# Stepwise substitutions in an antibody Fv against ATP-dependent DNA helicase II

The target is ATP-dependent DNA helicase II from Actinomycetota, possibly a single domain of it.

Target sequence: MKPRASGQRRVIPGSPFNVPDPGPGESYDIDDQVVHDRHGLGRVIEKTGDHEVVVNFGSTCRRIPLPSTKLTKL

Starting heavy and light chains, each numbered sequentially: VH: QVQLVQSGAEVKKPGSSVKVSCKASGYTFTDSAMHWVRQAPGQGLEWMGWIYPGNDLTQYNEKFKGRVTITADKSTSTAYMELSSLRSEDTAVYYCARYDNYRYYWGQGTTVTVSS VL: DIQMTQSPSSLSASVGDRVTITCKASQNIDDQFAWYQQKPGKAPKSLISSANRLQSGVPSRFSGSGSGTDFTLTISSLQPEDFATYFCQQEYDLRLTFGQGTKVEIK

Structure prediction before any mutation:
Amino acid sequence: MKPRASGQRRVIPGSPFNVPDPGPGESYDIDDQVVHDRHGLGRVIEKTGDHEVVVNFGSTCRRIPLPSTKLTKL
Amino acid sequence: QVQLVQSGAEVKKPGSSVKVSCKASGYTFTDSAMHWVRQAPGQGLEWMGWIYPGNDLTQYNEKFKGRVTITADKSTSTAYMELSSLRSEDTAVYYCARYDNYRYYWGQGTTVTVSS
Amino acid sequence: DIQMTQSPSSLSASVGDRVTITCKASQNIDDQFAWYQQKPGKAPKSLISSANRLQSGVPSRFSGSGSGTDFTLTISSLQPEDFATYFCQQEYDLRLTFGQGTKVEIK
Repeated sequence: MKPRASGQRRVIPGSPFNVPDPGPGESYDIDDQVVHDRHGLGRVIEKTGDHEVVVNFGSTCRRIPLPSTKLTKL
Repeated sequence: QVQLVQSGAEVKKPGSSVKVSCKASGYTFTDSAMHWVRQAPGQGLEWMGWIYPGNDLTQYNEKFKGRVTITADKSTSTAYMELSSLRSEDTAVYYCARYDNYRYYWGQGTTVTVSS
Repeated sequence: DIQMTQSPSSLSASVGDRVTITCKASQNIDDQFAWYQQKPGKAPKSLISSANRLQSGVPSRFSGSGSGTDFTLTISSLQPEDFATYFCQQEYDLRLTFGQGTKVEIK
């Protein structure tokens, strides 16, 4: 029931200047080069909005939920 | 609404080839992989390969490598799977399938019967 | 390849029974896991994705649980339309792999 402490957005009701959600991580596009902590160098071959990518690491093609702390855009 | 409509049933002789089509609608055809999966009578599902229609990138199950070719025609939003050198063991229902937003969408299936 | 080992291969049950089907992955796949229902002559139908996300239009008697390597499908009160074959699938790698299926038959 308890929401996760990290990632909670601060919202000031009624304000037109609410702070954007901190921490959604990198935005990715098809053909971006990336590095995964486990899989090494890869290339983005699919994206689904801002919540999922598919990355081709050569030996494996993984569907990776976003944001990911293991994935770094080059 | 995502729809995957496949070509009709085929009866083939051993040694010939079959080409099954899958016409996609309701999404951007070039944005995601199209998979081909088959199911022999009374058996489980067996992945054959995928294609990304936007750049023709493919990956195949090595069991079928050399006999299966997966292609896509962007202008008609249609993917194709061709299986050559058919054997009786290739008798199966062939499905196209595509992932979007936490689920796979499946074509209705194409029955291919390989018999003398 | 990520092997998906499903059990049991078949079971007999009566309307109203609680049914549990299990699936084990050969490696950690987090929650990237799905359940399907298949009836004779029909394409597989998605029931659950992300291990426990019930798909739209699927009755609430279906539920999924698990993460890592061990996953469970539960049907809390079996209905006549639930007699079918059920498959698990990993959603981790694009090289799709499936459990061998569990046939749920009327007792």

All structures and binding outcomes here are computed predictions, with no experimental measurement behind them.

## Step 1: heavy Y104F

In the heavy Y104F variant, predicted recognition of the target is far poorer than in the starting design, which remains the reference. Y104, in CDR-H3, only grazes target R63, yet with phenylalanine the complex cannot be modelled reliably. The lost hydroxyl may matter, although so faint a contact does not explain the size of the drop.

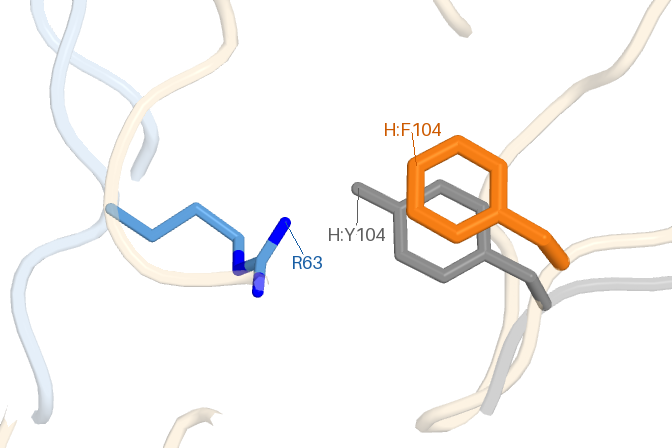
Heavy Y104F beside target R63, with the old side chain gray, the new one orange and target residues blue. The close-ups each come from a single predicted structure, whose polar contacts are dashed; only those that persist from model to model count as bonds in the text.

## Step 2: heavy D31K and light Q32Y

Together, heavy D31K and light Q32Y improve predicted affinity, and the pair is carried into the new reference. Heavy position 31, in CDR-H1, just brushes target E46 before and after. In CDR-L1, light Q32 hydrogen-bonds to target R62 and the R63 backbone and rests on P65. Tyrosine gives up those bonds but packs against target R4, E52, R63 and P65.

Elsewhere, heavy Y99 gains a hydrogen bond to target R4, and heavy Y102 now lies against target M1 and K2. A broad ring plausibly suits these long side chains and the proline, but neither substitution is tested alone, so the gain belongs to the pair.

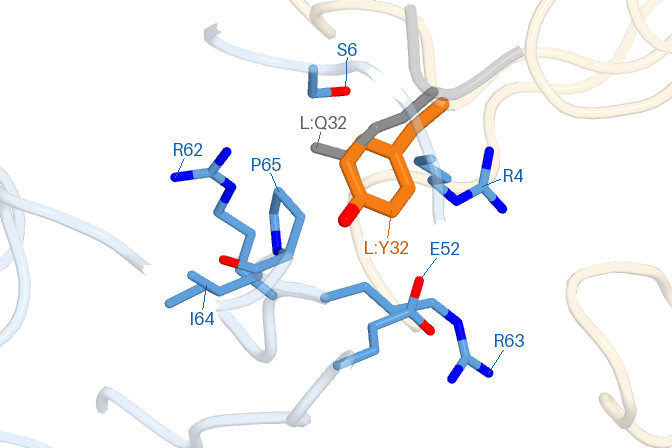
Light Q32Y with target R4, E52, R62, R63 and P65 among its neighbors.

## Step 3: heavy Y102S

The heavy Y102S variant is predicted to perform far worse than the reference and is dropped. Y102, in CDR-H3, packs against target M1, K2, P3, R4 and E52, whereas serine only skims M1 and K2. Heavy Y99 also loses its hold on target E52, and light R53 its hydrogen bond to the target K2 backbone. The large ring probably holds the target's N-terminal segment in place and supports neighboring contacts.

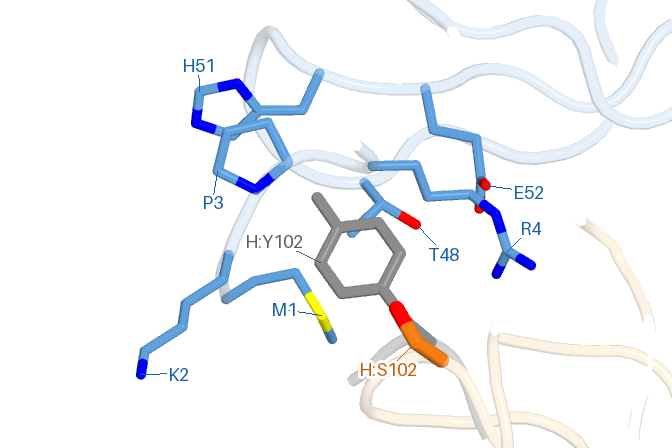
Heavy Y102S near target M1 to R4, T48, H51 and E52.

## Step 4: light Y32D

With light Y32D, modelled recognition is much poorer, so tyrosine stays. The CDR-L1 ring covers target R4, E52, R63 and P65, while the aspartate variant has no dependable binding arrangement. Nearby arginines might seem to invite an acid, but aspartate probably offers too little surface and may repel target E52.

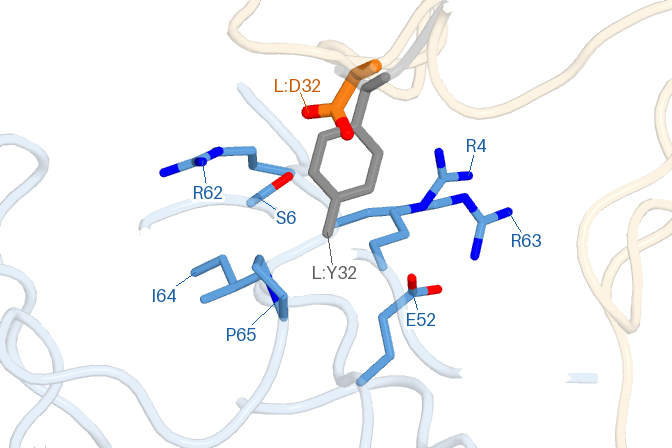
Light Y32D laid onto the earlier design's pose, near target R4, E52, R63 and P65.

## Step 5: heavy Y52L

Heavy Y52L strengthens predicted binding and joins the reference. In CDR-H2, Y52 packs on target I45 and E46 and hydrogen-bonds to E46. Leucine keeps only the I45 contact, and light L94 loses its packing on target R63, but the backbone of heavy A33 gains a hydrogen bond to target E46. A smaller aliphatic side chain likely suits the isoleucine while leaving the glutamate room to reach the CDR-H1 backbone.

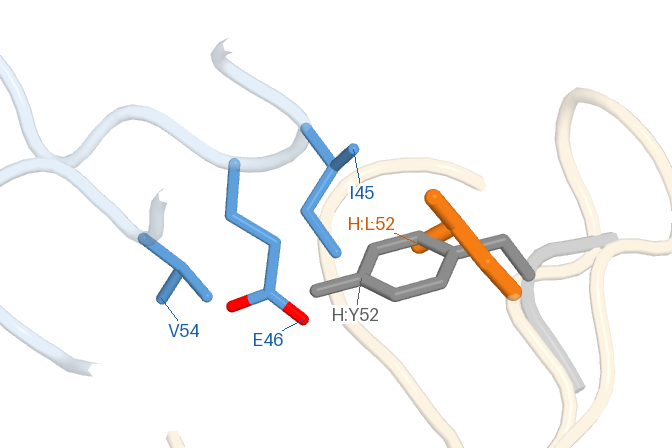
Heavy Y52L beside target I45, E46 and V54.

## Step 6: heavy Y99W and heavy Y102F

The variant combining heavy Y99W and Y102F, both in CDR-H3, fares far worse than the reference in the prediction, and neither is kept. Y99 hydrogen-bonds to target R4 and E52 and packs on E52 and R63; tryptophan retains all but the R4 bond. Y102 lies against target K2, P3, R4, T48 and E52, with a backbone hydrogen bond to R4, whereas phenylalanine makes no lasting contact.

A new hydrogen bond from light Y92 to target H39 does not compensate. More contact is lost at heavy position 102, but the two substitutions cannot be judged separately.

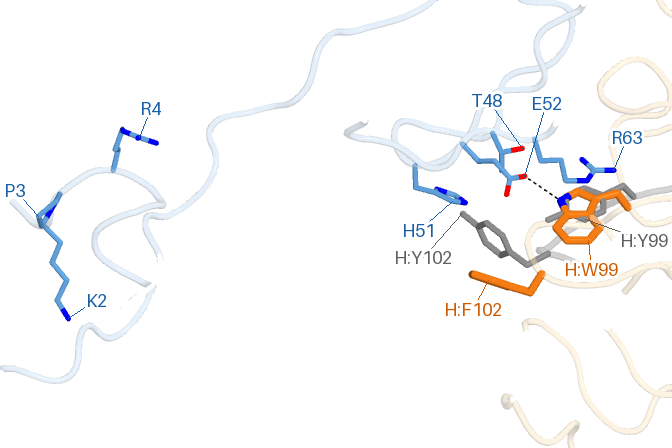
Heavy Y99W and Y102F with target K2, P3, R4, E52 and R63 among the surrounding residues.

## Step 7: heavy Y102W

In the heavy Y102W variant, computed recognition falls far below the reference, which stands. Tyrosine fits against target K2, P3, R4, T48 and E52, but tryptophan yields no trustworthy model of the complex. Aromatic character alone appears insufficient: the indole may be too bulky, and it lacks the hydroxyl.

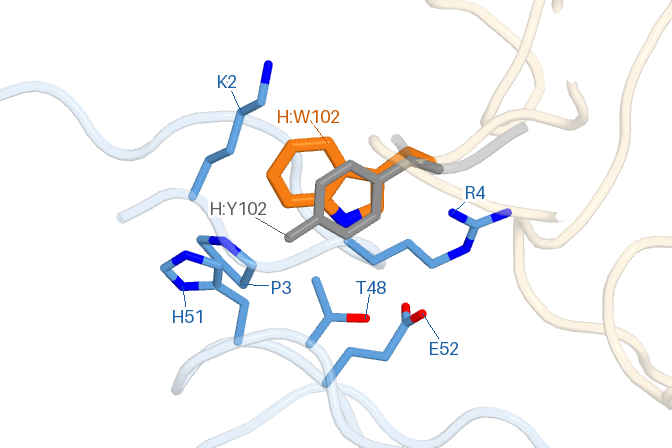
Heavy Y102W near target K2, P3, R4, T48, H51 and E52.

## Step 8: light S50R and light L94R

Light S50R with light L94R greatly weakens predicted affinity, and both are discarded. In the reference, S50 in CDR-L2 hydrogen-bonds to target R4. L94 in CDR-L3 packs on target V54 and C61 and shares a backbone hydrogen bond with C61.

The variant docks differently. Light R50 forms a salt bridge with target D31, while light R94 packs on target L41 and L74 and makes a backbone hydrogen bond to Q33. The added positive charges may be unwelcome on the original arginine-rich surface, though neither is isolated here. A new salt bridge is little comfort when the established interface is lost.

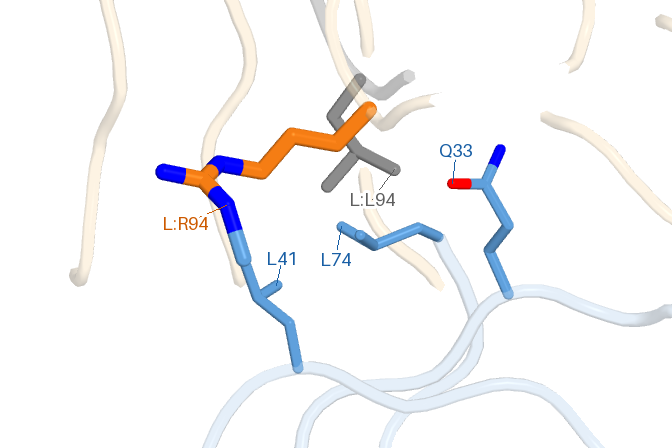
Light L94R near target Q33, L41 and L74, with the old binder laid onto the new pose.

## Step 9: heavy Y99L

The heavy Y99L variant is expected to bind far worse, so the reference is unchanged. Y99 both hydrogen-bonds to target R4 and E52 and packs on E52 and R63. With leucine, the model finds no convincing placement. Unlike the patch at target I45, this site is charged, and it probably needs a polar group as well as a packing surface.

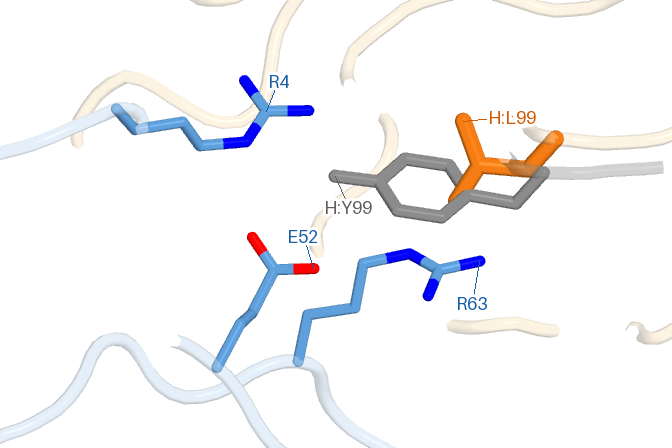
Heavy Y99L laid onto the earlier design's pose, beside target R4, E52 and R63.

## Step 10: heavy Y99Q and heavy Y104W

With heavy Y99Q and Y104W, predicted recognition is far poorer than in the reference, and both tyrosines stay. Y99 engages target R4, E52 and R63, and Y104 by now hydrogen-bonds to R63. The variant's position on the target is too uncertain to assign contacts. Glutamine removes a ring and tryptophan replaces a hydroxyl-bearing ring with a larger one; either or both could be responsible.

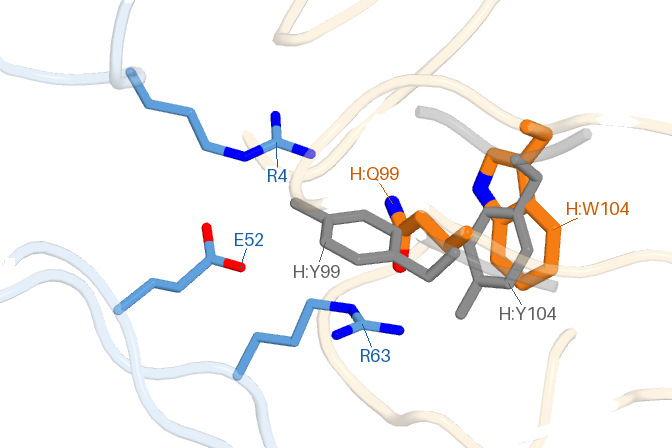
Heavy Y99Q and Y104W laid onto the earlier design's pose, near target R4, E52 and R63.

## Step 11: heavy N55D

Heavy N55D leaves predicted affinity about as it is and is not adopted. N55, in CDR-H2, makes only glancing contact with target R43, and aspartate makes no persistent contact at all. Light N52 picks up a hydrogen bond to target K2 without evident benefit. This position seems too peripheral for an acid to pair usefully with the arginine.

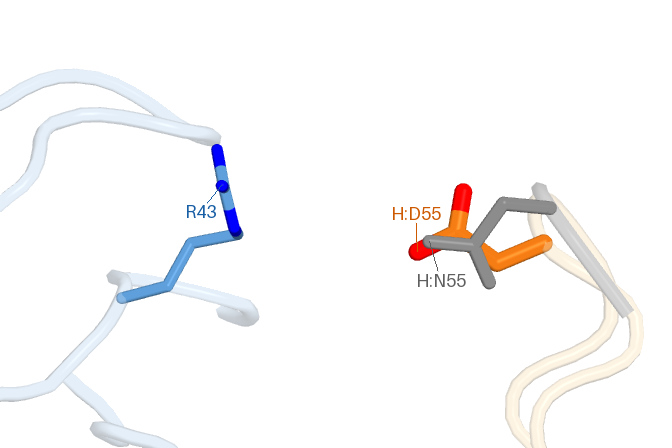
Heavy N55D and target R43.

## Step 12: heavy Y102L

Against the target, the heavy Y102L variant is modelled as far worse than the reference and is set aside. Tyrosine's broad packing shrinks to faint contacts with target K2, R4 and E52. As with serine, heavy Y99 also loses its hydrogen bond and packing with target E52. Taken together, the variants at heavy position 102 suggest a need for tyrosine's particular shape and polar tip.

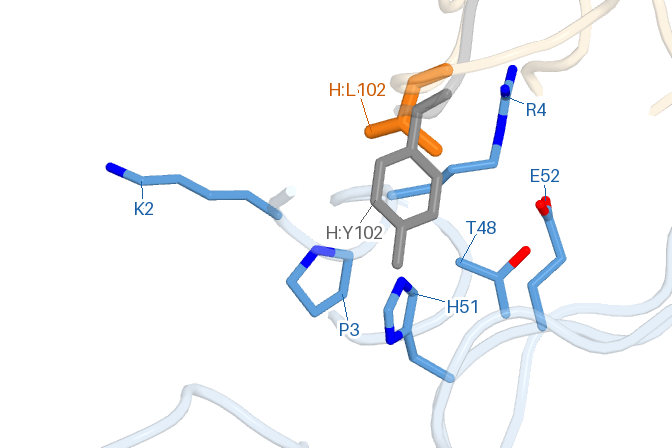
Heavy Y102L near target K2, P3, R4, T48, H51 and E52.

## Step 13: light E91Q

In the light E91Q variant, predicted recognition is much poorer, so glutamate is retained. E91, in CDR-L3, forms a salt bridge with target R4 and a backbone hydrogen bond to R63. Glutamine keeps neither, the binder shifts, and heavy Y102 loses its packing on target K2, T48 and E52. Since the two side chains are nearly the same size, the negative charge is probably what matters.

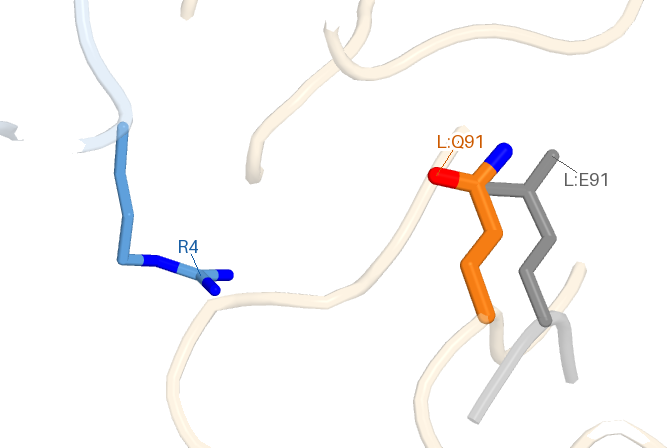
Light E91Q beside target R4.

## Step 14: light L94T

Light L94T sharply weakens predicted affinity and is not kept. L94 rests on target V54 and C61 and pairs its backbone with C61. Threonine leaves the complex without a reliable model. Being shorter, more polar and branched near the backbone, it probably covers this hydrophobic patch poorly.

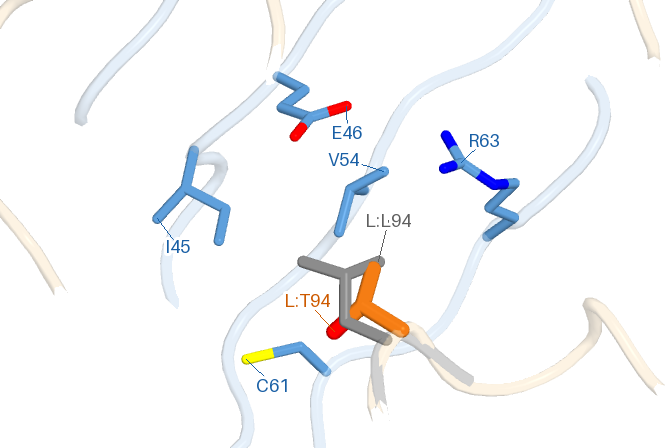
Light L94T laid onto the earlier design's pose, near target V54, C61 and R63.

## Step 15: heavy L57I and light Y32H

The variant with heavy L57I and light Y32H is predicted to perform far worse, and the reference holds. Heavy L57, in CDR-H2, only brushes target N56. Light Y32 packs on target R4, E52, R63 and P65 and now also hydrogen-bonds to E52. No credible binding arrangement emerges for the variant. Histidine's shorter reach could be the cause, in keeping with light Y32D, but an effect of the isoleucine cannot be excluded.

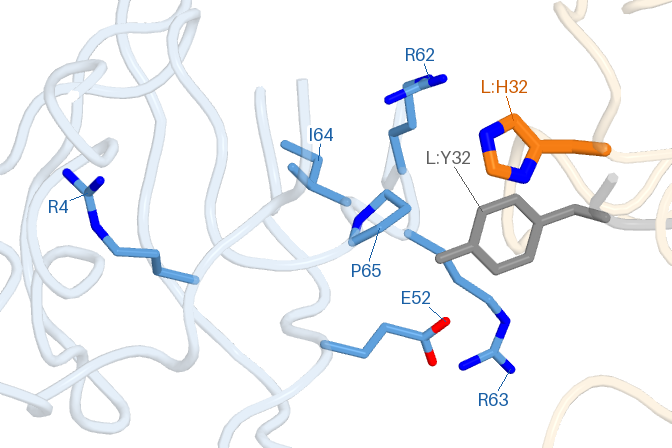
Light Y32H with target R4, E52, R63 and P65 among its neighbors.

## Step 16: light L94Q

With light L94Q, computed recognition is far poorer than in the reference, so leucine stays. Leucine sits on target V54 and C61, whereas the glutamine variant cannot be placed with confidence. Glutamine has the length that threonine lacks, which suggests that this patch needs a nonpolar side chain as well as one that reaches it.

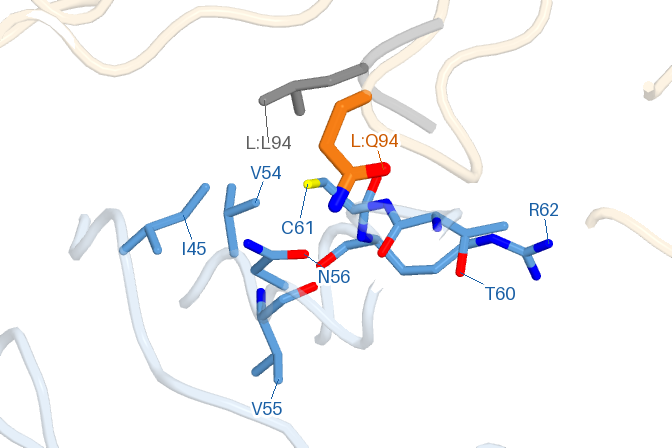
Light L94Q laid onto the earlier design's pose, near target I45, V54, N56 and C61.

## Step 17: light Y92E

Light Y92E improves predicted affinity and is carried forward. In CDR-L3, Y92 packs on target R62 and shares a backbone hydrogen bond with R63. Glutamate preserves both and adds a salt bridge to R62, while light L94 regains its packing on target R63. The gain probably comes from complementing the arginine's charge without disturbing the backbone pairing.

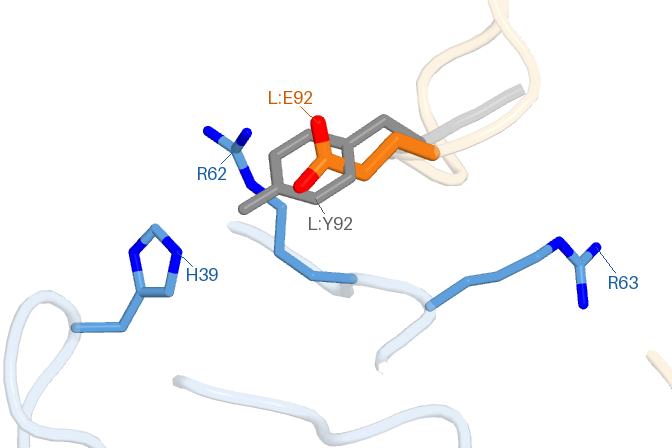
Light Y92E beside target H39, R62 and R63.

## The resulting design

The best design overall carries heavy D31K and Y52L with light Q32Y and Y92E. It is predicted to bind far better than the starting design, and its interface is modelled with confidence.

Final sequences: VH: QVQLVQSGAEVKKPGSSVKVSCKASGYTFTKSAMHWVRQAPGQGLEWMGWILPGNDLTQYNEKFKGRVTITADKSTSTAYMELSSLRSEDTAVYYCARYDNYRYYWGQGTTVTVSS VL: DIQMTQSPSSLSASVGDRVTITCKASQNIDDYFAWYQQKPGKAPKSLISSANRLQSGVPSRFSGSGSGTDFTLTISSLQPEDFATYFCQQEEDLRLTFGQGTKVEIK

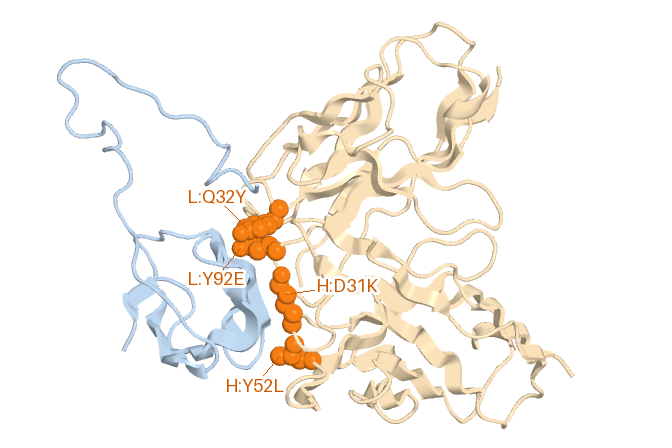
The whole final complex, with the target pale blue, the binder pale orange and side chains that differ from the start as orange spheres.

## What the predictions favor for this target

The predictions favor a CDR-L3 that hydrogen-bonds along the backbone of the target strand from C61 to R63. Acids at light 92 and 93 form salt bridges with target R62, and leucine at light 94 covers target V54 and C61. Glutamate is also preferred at light 91, although its salt bridge to target R4 is absent from the final model.

Around target E52, R63, P65 and the N-terminal segment, the preference is for tyrosine at light 32 and heavy 99, 102 and 104, probably because it combines a flat packing surface with a hydroxyl. The hydrophobic patch at target I45 is met by leucines at heavy 52 and 57, with the heavy A33 backbone bonding to target E46.

The models argue against replacing those four tyrosines, even with other aromatics, neutralizing light E91, putting a polar residue at light 94, or introducing arginines at light 50 and 94 together. An added acid is favored where it reaches a basic partner, as at light 92, but brings no predicted gain at peripheral heavy 55 and a large loss in place of the ring at light 32.